Substitutions in an antibody Fv against superinfection exclusion protein

Target, superinfection exclusion protein: MSSRIFDLKFRVWHVPQVPGKMFTVEVPTYAEAERLKSSLADYDLFQYENNIKPDYCNASGIQIYQHDLCDAELIEMGLEDRWVDIEDDQDLQDYLDHIRSTGWEIKS

Starting Fv (heavy chain H: and light chain L:, each numbered sequentially; target residues carry no prefix): VH: EVQLVESGAEVKKPGASVKVSCKASGYTFTSHSITWVRQAPGQGLEWMGWIYPFDGETNYAQRLQGRVTMTTDTSTSTAYMELRSLRSDDTAVYYCARIISKIQKGLELYFDPWGQGTLVTVSS VL: DIQMTQSPSSLSASVGDRVTITCRASQSILKFLNWYQQKPGKAPKLLISAATILQSGVPSRFSGSGSGTDFTLTISSLQPDDFATYYCQQYNLTTFTFGQGTKLEIK

Predicted complex (target, then binder):
């Protein structure tokens, strides 16, 4: 019996000036998501400090695509899609542990 | 002193359009978004949308999508709100306000100051 | 869209009373909620930001509490100047939503 393979997908979301439109980029790893998130925030600050932007008030976060959520769960959680925010490495590890417990294999 | 001063009251017929102006002073106009809020007589506040003067980005309340257009003229520090295809239930006081955004103590977004309000009356 | 429900819609109270006004969100909004006061013929005035932060110049008898879905504005000892309509306002990174308002009248 073959194992189910779980592809990890991450997305950084970034709002350069709040309130504002959300910019998103998918990346394959959490480490890349963290680096991208930091770089976008640093670039906003650089633009403000060099008078390219008139203000500095951004927001950002990292999401993981939760393949295992069914449509009923999305409705119950008030989500529009399967991209779920994660706040830190512990949240990531907790989700990975959950996925492993349900018979999935994490693709690295 | 930061001030927002709106244009005068308007009387319109159903099907017409109205354009309300909001002249800002006392701060860097491009640094902050301007929002519009309306209030029908005896009713609550309804958020209409915002515009960011720096790049012209807008976001409109879903109920008004397709009927509202917000613009700015940075040379005069003036924001505009145009509402089209007016109906009698568009009769309201229309406020502009500046959006304050802060991140130091967590995300704070609020409206300060407000304009004095512009009464728009739609009647046949 | 997030829906905000205030209660009560109106209430009568006497000077010196403790008054509590509540606001409920249709889903968690963390602490992203403001309270405004509005008097007839005037624009609203911000009282409290981020659920709990009292604004400069607002009397200390006003306080806010709550997080998630349930929020409370409290006036510890009502004064004559406090008779007004109160609105909660939810915000997020892109949109804003007001509650329907609570009219506070003199008994």
């Amino acid at each position: 019996m073959s194992s189910r393979i779980f592809d990890l997908k991450f997305r950084v979301w970034h709002v350069p000036q709040v309130p504002g439109k959300m910019f998103t980029v998918e990346v394959p790893t959490y480490a890349e998501a963290e680096r991208l998130k930091s770089s976008l925030a640093d670039y906003d600050l650089f633009q403000y400090e060099n008078n390219i932007k008139p203000d500095y008030c951004n927001a950002s976060g990292i999401q993981i695509y939760q393949h295992d959520l069914c449509d009923a769960e999305l409705i119950e959680m008030g989500l529009e899609d399967r991209w779920v925010d994660i706040e830190d490495d512990q949240d990531l590890q907790d989700y990975l542990d959950h996925i492993r417990s349900t018979g999935w294999e994490i693709k690295s | 002193e930061v001030q927002l001063v709106e244009s005068g009251a308007e009387v319109k017929k159903p099907g017409a359009s109205v354009k309300v102006s909001c002249k800002a002073s006392g701060y860097t106009f491009t640094s902050h978004s301007i929002t519009w809020v309306r209030q029908a007589p005896g009713q609550g506040l309804e958020w209409m949308g915002w515009i960011y003067p720096f790049d012209g980005e807008t976001n409109y309340a879903q109920r008004l999508q397709g009927r509202v257009t917000m613009t700015t003229d940075t040379s005069t520090s003036t924001a505009y709100m145009e509402l089209r295809s007016l109906r009698s239930d568009d009769t309201a006081v229309y406020y502009c306000a500046r959006i304050i955004s802060k991140i130091q103590k967590g995300l704070e977004l609020y409206f300060d100051p407000w304009g004095q309000g512009t009464l728009v009356t739609v009647s046949s | 869209d997030i829906q905000m429900t205030q209660s009560p819609s109106s209430l009568s109270a006497s000077v010196g009373d403790r008054v509590t006004i509540t606001c409920r969100a249709s889903q968690s909004i963390l602490k992203f909620l403001n309270w405004y006061q509005q008097k007839p013929g005037k624009a609203p005035k911000l009282l409290i930001s981020a659920a709990t932060i009292l604004q400069s110049g607002v009397p200390s008898r006003f306080s806010g509490s709550g997080s998630g879905t349930d929020f409370t504005l409290t006036i510890s000892s009502l004064q004559p100047d406090d008779f007004a309509t109160y609105y909660c306002q939810q915000y997020n990174l892109t949109t804003f939503t007001f509650g329907q308002g609570t009219k506070l009248e003199i008994k």

All structures and binding effects below were computed, and none was measured.

Step 1. H:I99L, H:S101Q and L:T94S were applied to the starting design, the first baseline. In CDR-H3, H:I99 lay against P19, while H:S101 touched C57 and hydrogen-bonded to the V18 backbone. L:T94 in CDR-L3 grazed G20. Computed binding went down sharply. No reliable pose emerged, so the cause was uncertain, although glutamine may have been too long to reproduce the serine's hydrogen bond.

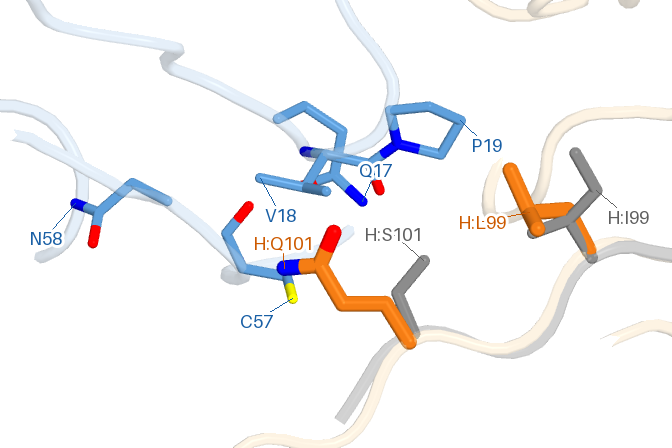
H:S101Q and H:I99L overlaid on the earlier pose near V18, P19 and C57, with old side chains gray, new ones orange and target residues blue. In every panel, a dashed line is a polar contact in that particular model; the text counts only contacts that most of the models share.

Step 2. H:S33T altered a CDR-H1 serine that skimmed P19, and H:S101K replaced the serine beside V18 and C57. The calculation strongly disfavored the pair and could not place the binder reliably. A long, charged lysine may have fitted poorly against the target backbone, but its effect was not isolated.

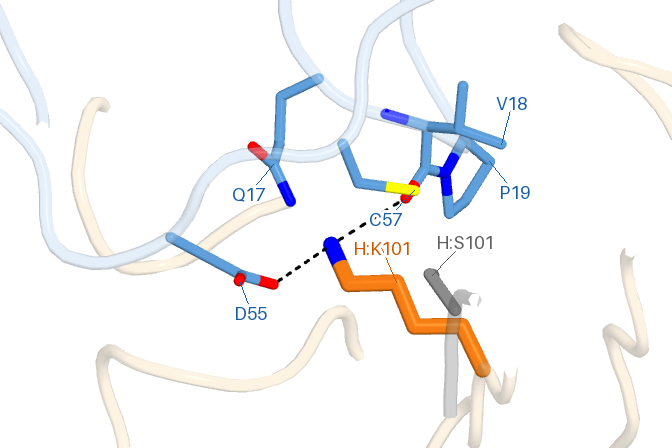
H:S101K with target residues V18, P19 and C57.

Step 3. H:L109Y changed only the CDR-H3 leucine resting on V18 and P19. The result was a large predicted loss, attributable to this substitution. Without a dependable pose, the mechanism could only be inferred: a larger, rigid ring with a polar tip probably suited this small nonpolar surface less well than leucine.

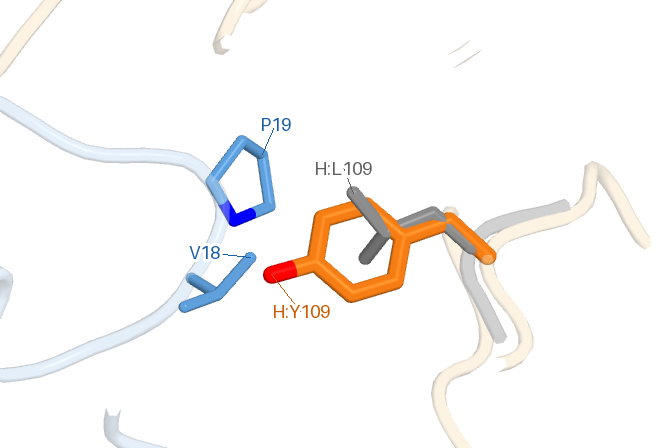
H:L109Y overlaid on the earlier pose beside V18 and P19.

Step 4. H:W50T, H:S101Y and L:F96L were combined. H:W50 in CDR-H2 covered P19 and G20, H:S101 met V18 and C57, and L:F96 in CDR-L3 had no persistent target contact. The predicted effect was strongly negative, and the new contacts were unresolved. Proline stacks well against aromatic rings, so removing tryptophan was one plausible cost, and crowding by the tyrosine was another.

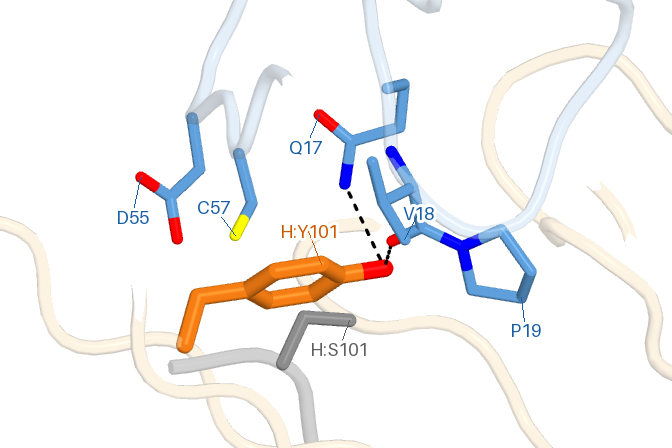
H:S101Y with target residues V18, P19 and C57.

Step 5. H:F54E and H:T58K in CDR-H2 accompanied L:F96Y. H:F54 leaned on K53 and P54, H:T58 brushed K21, and L:F96 lacked a regular partner. The set was predicted to be severely damaging. No trustworthy pose showed whether glutamate could pair with K53. Loss of the ring over P54, or a new positive charge near K21, might have contributed.

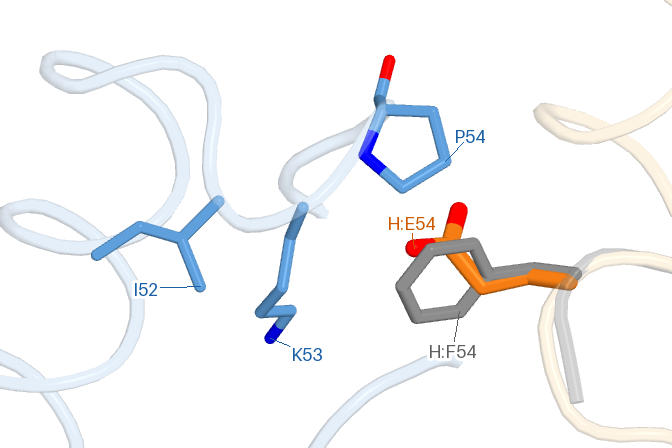
H:F54E overlaid on the earlier pose near I52, K53 and P54.

Step 6. H:Y52M and H:F54T removed the CDR-H2 rings lying against Q17 and against K53 and P54, respectively, while H:S101K replaced the serine bonded to V18. Computed binding fell steeply, and the binder's placement was uncertain. Reduced aromatic surface and added bulk in CDR-H3 were both possible causes.

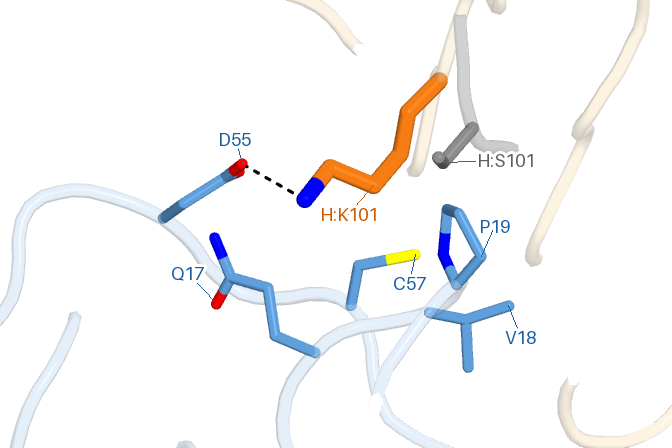
H:S101K near Q17, V18, P19 and C57.

Step 7. H:S31G was paired with L:F96Y. The CDR-H1 serine made only glancing contact with Q17, P54 and D55, and the phenylalanine made none consistently. A large predicted loss followed, with no reliable pose. The old contacts did not explain it. Glycine may have loosened the loop, or the added hydroxyl may have disturbed the binder's internal packing.

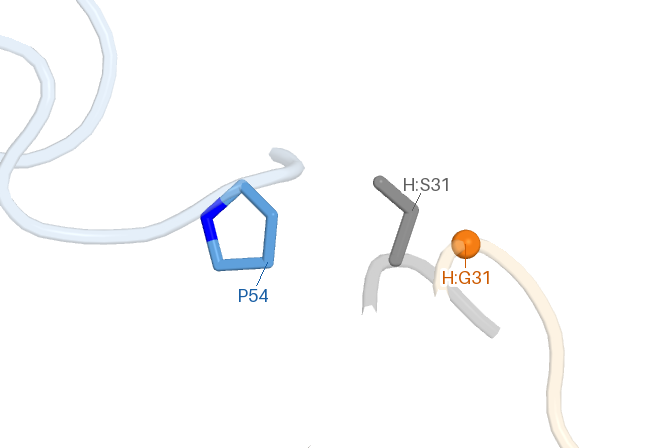
H:S31G beside target residue P54.

Step 8. H:I103K and H:K105E were made in CDR-H3, with the starting design still the baseline. H:I103 grazed C57 and N58, while H:K105 had no lasting target contact. The predicted effect was positive, and this variant became the baseline. H:K103 settled against C57 and N58 and hydrogen-bonded to both the backbone and side chain of N58, while H:L107 gained contact with V18. Lysine's nonpolar stem and hydrogen-donating tip probably suited this loop better than isoleucine. H:E105 did not engage the target, but an indirect contribution remained possible.

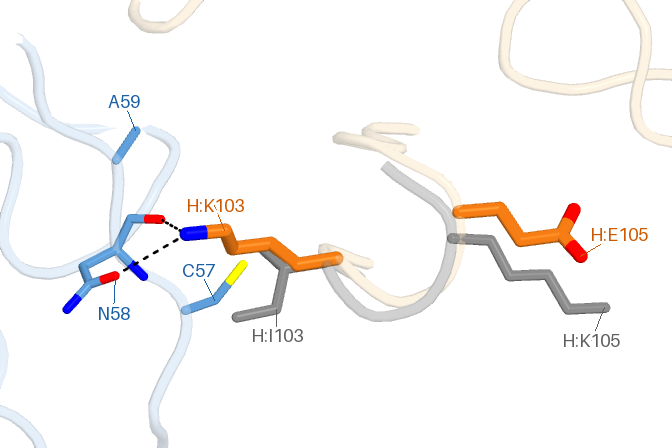
H:I103K and H:K105E with C57, N58 and A59.

Step 9. H:T58V, H:I99Y and H:S101P changed a threonine at the edge of K21, the isoleucine on P19 and the serine beside V18 and C57. They were strongly disfavored by the calculation, which gave no dependable pose. Proline cannot donate a hydrogen bond and restricts the backbone, and tyrosine may have crowded P19. Either could have upset CDR-H3.

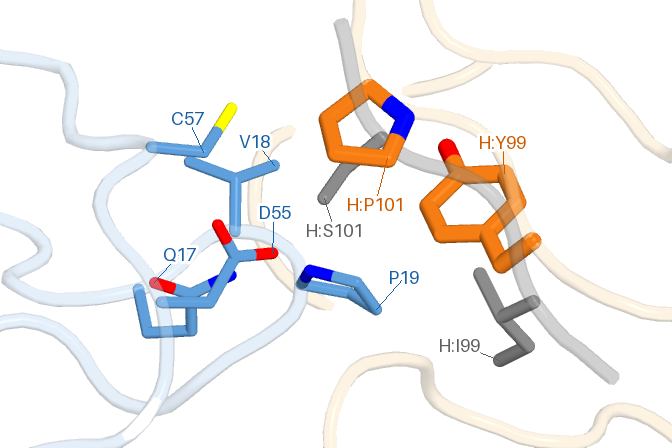
H:S101P and H:I99Y near V18, P19 and C57.

Step 10. L:L30R replaced a CDR-L1 leucine that had no consistent target partner. Computed binding went up, and the substitution joined the baseline. The arginine lay against W13 and formed a salt bridge with D85, both on target strands. Its reach and flat, positive head probably explained the gain, since they suit an aromatic ring and a carboxylate alike. Elsewhere, L:S28 gained a backbone-to-backbone hydrogen bond with G78, and L:T94 met K21. H:E57 and H:S101 lost their hydrogen bonds to the K21 and V18 backbones, and H:K103 lost its packing against C57.

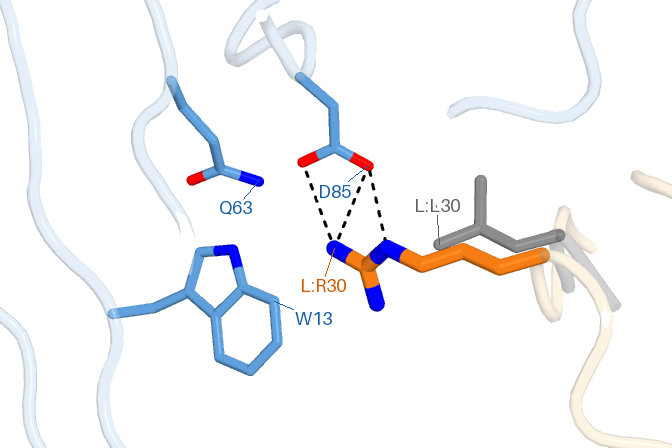
L:L30R with W13, Q63 and D85, the old binder overlaid on the new pose.

Step 11. H:L107M exchanged the CDR-H3 leucine that now touched V18. It was predicted to be damaging and was not kept. Methionine still reached V18, H:S101 recovered its hydrogen bond there, and L:L93 gained contact with the same valine. These contacts did not account for the loss. Perhaps the branched, less flexible leucine fitted better.

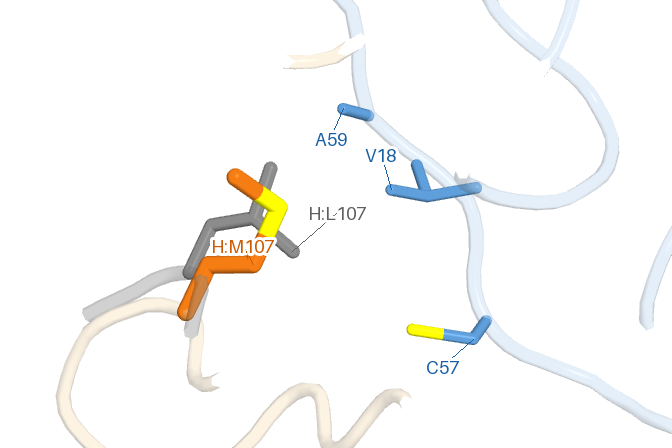
H:L107M near V18, C57 and A59.

Step 12. H:S31L, H:K102W and H:L109D came together. H:S31 skimmed P54 and D55, H:K102 in CDR-H3 brushed C57, and H:L109 covered V18 and P19. The predicted effect was negative. H:L31 pressed against P54, but H:W102 remained marginal, and H:D109 kept V18 while losing P19. H:S101 traded its C57 contact for the V18 hydrogen bond, and L:L93 reached V18. Placing a carboxylate against a nonpolar patch was a likely cost, though not an isolated one.

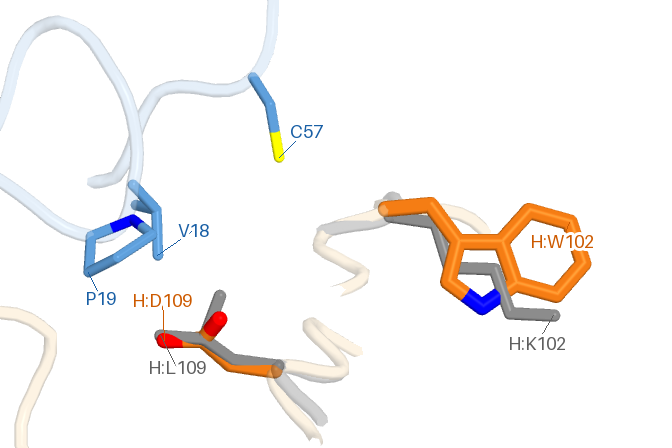
H:L109D and H:K102W with V18, P19 and C57.

Step 13. H:F54L replaced the ring against K53 and P54, and H:K102L replaced the lysine grazing C57. Computed binding went down substantially. H:L54 retained only P54, H:L102 stayed peripheral, and L:L93 gained contact with V18. All three replacements of H:F54 had accompanied large predicted losses, suggesting that its broad ring mattered, although none was tested alone.

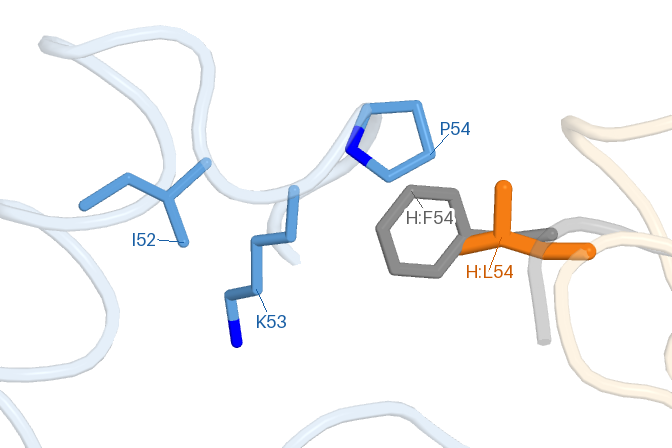
H:F54L beside I52, K53 and P54.

Step 14. H:S31N, H:S101A and H:L109F changed the serine bordering P54 and D55, the serine on C57 and the leucine over V18 and P19. The combination brought a large predicted loss. Each new residue kept those contacts, but H:Y52 lost Q17 and H:L107 lost V18. In line with step 3, a ring at H:109 may have displaced its neighbors. Removing the H:S101 hydroxyl could also have mattered.

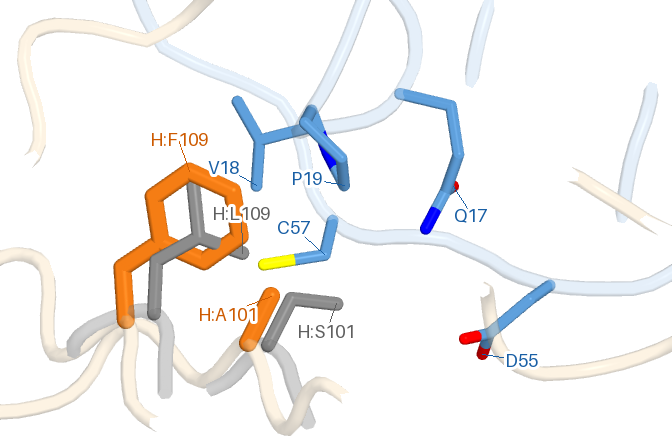
H:S101A and H:L109F near Q17, V18, P19 and C57.

Step 15. H:S31Y and L:F96Y were introduced where the serine lightly touched P54 and D55 and the phenylalanine, in this baseline, rested on P19. The pair was predicted to be highly damaging. H:Y31 lay against P54 and L:Y96 kept P19, so the contacts offered no explanation. L:F96Y had also appeared in steps 5 and 7, hinting that its hydroxyl was poorly accommodated, but every H:S31 replacement had likewise accompanied a loss.

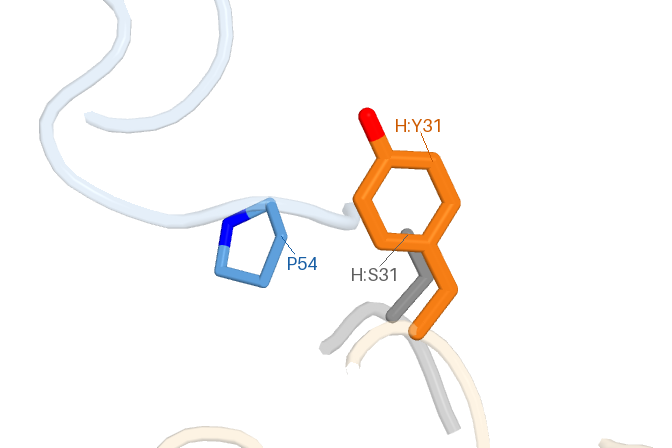
H:S31Y beside target residue P54.

Step 16. H:T30V and H:S33A in CDR-H1 were combined with L:S28A in CDR-L1. H:T30 grazed P54, H:S33 sat against P19, and L:S28 shared a backbone hydrogen bond with G78. The calculation favored the set, which became the baseline. H:V30 remained peripheral, H:A33 no longer held P19, and L:A28 kept the G78 bond, which required no hydroxyl. H:E57 lost contact with K21, as did L:L93 with A59. The contacts left the gain unexplained, and no single substitution could be credited.

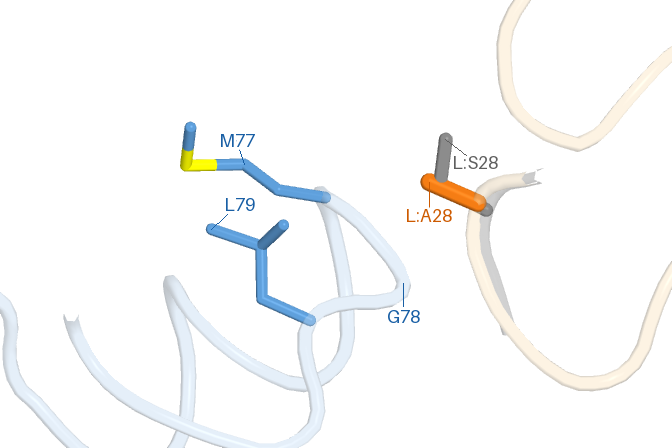
L:S28A with M77, G78 and L79.

Step 17. H:Y52Q, L:A28F and L:F96I were applied. H:Y52 touched Q17 and P19 and hydrogen-bonded to the V18 and P19 backbones, L:A28 bonded to the G78 backbone, and L:F96 met P19. The set was predicted to be tolerated, with essentially no change, and the baseline was retained. H:Q52 kept only the P19 hydrogen bond, L:I96 disengaged from the target, and H:S101 lost its packing against V18. However, L:F28 kept the G78 bond and reached L79, H:V30 and H:A33 closed onto P54 and P19, and H:E57 regained its K21 backbone bond. These gains and losses may have offset one another.

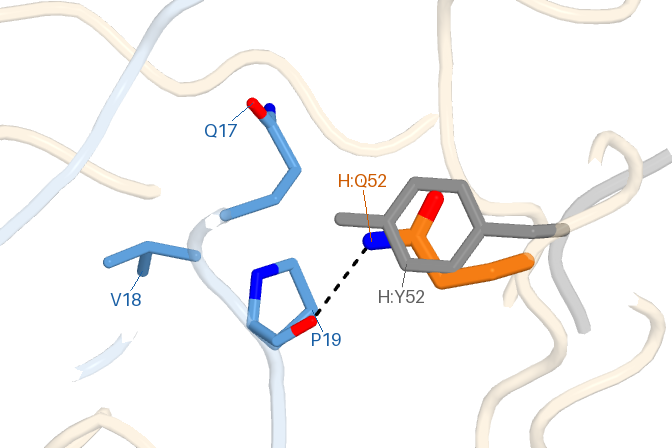
H:Y52Q near Q17, V18 and P19.

The best design carried H:T30V, H:S33A, H:I103K, H:K105E, L:S28A and L:L30R. It showed a large predicted gain over the start and had a confidently modelled interface.

Final sequence: VH: EVQLVESGAEVKKPGASVKVSCKASGYTFVSHAITWVRQAPGQGLEWMGWIYPFDGETNYAQRLQGRVTMTTDTSTSTAYMELRSLRSDDTAVYYCARIISKKQEGLELYFDPWGQGTLVTVSS VL: DIQMTQSPSSLSASVGDRVTITCRASQAIRKFLNWYQQKPGKAPKLLISAATILQSGVPSRFSGSGSGTDFTLTISSLQPDDFATYYCQQYNLTTFTFGQGTKLEIK

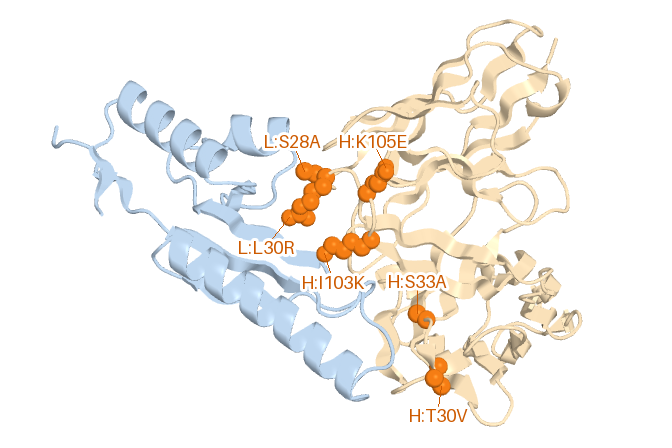
The final complex, with the target pale blue, the binder pale orange and side chains differing from the start as orange spheres.

The predictions favored a binder that surrounded the target's Q17 to G20 loop with closely fitted, largely nonpolar side chains. H:W50, H:Y52 and L:F96 placed rings against P19, while H:I99, H:L107 and H:L109 supplied branched aliphatic surface around V18 and P19. L:L93 touched W13 and V15 and bonded to the G20 backbone, and the H:F54 ring covered P54. Around this core, the calculations favored long, basic residues with specific partners: arginine at L:30 for W13 and D85, and lysine at H:103 for N58, the latter tested only with H:K105E. L:Q27 met E80, and L:28 held G78 through its backbone with serine, alanine or phenylalanine.

The clearest changes to avoid, each disfavored alone, were tyrosine at H:109 and methionine at H:107. Combined substitutions also argued, less directly, against phenylalanine or aspartate at H:109, tyrosine at L:96, and replacing H:S31, H:F54, H:I99 or H:S101. Loss of the H:Y52 and L:F96 rings was tolerated in one combination. Added contacts alone did not ensure a predicted gain, and the size and shape of the side chains around V18 and P19 appeared to matter more.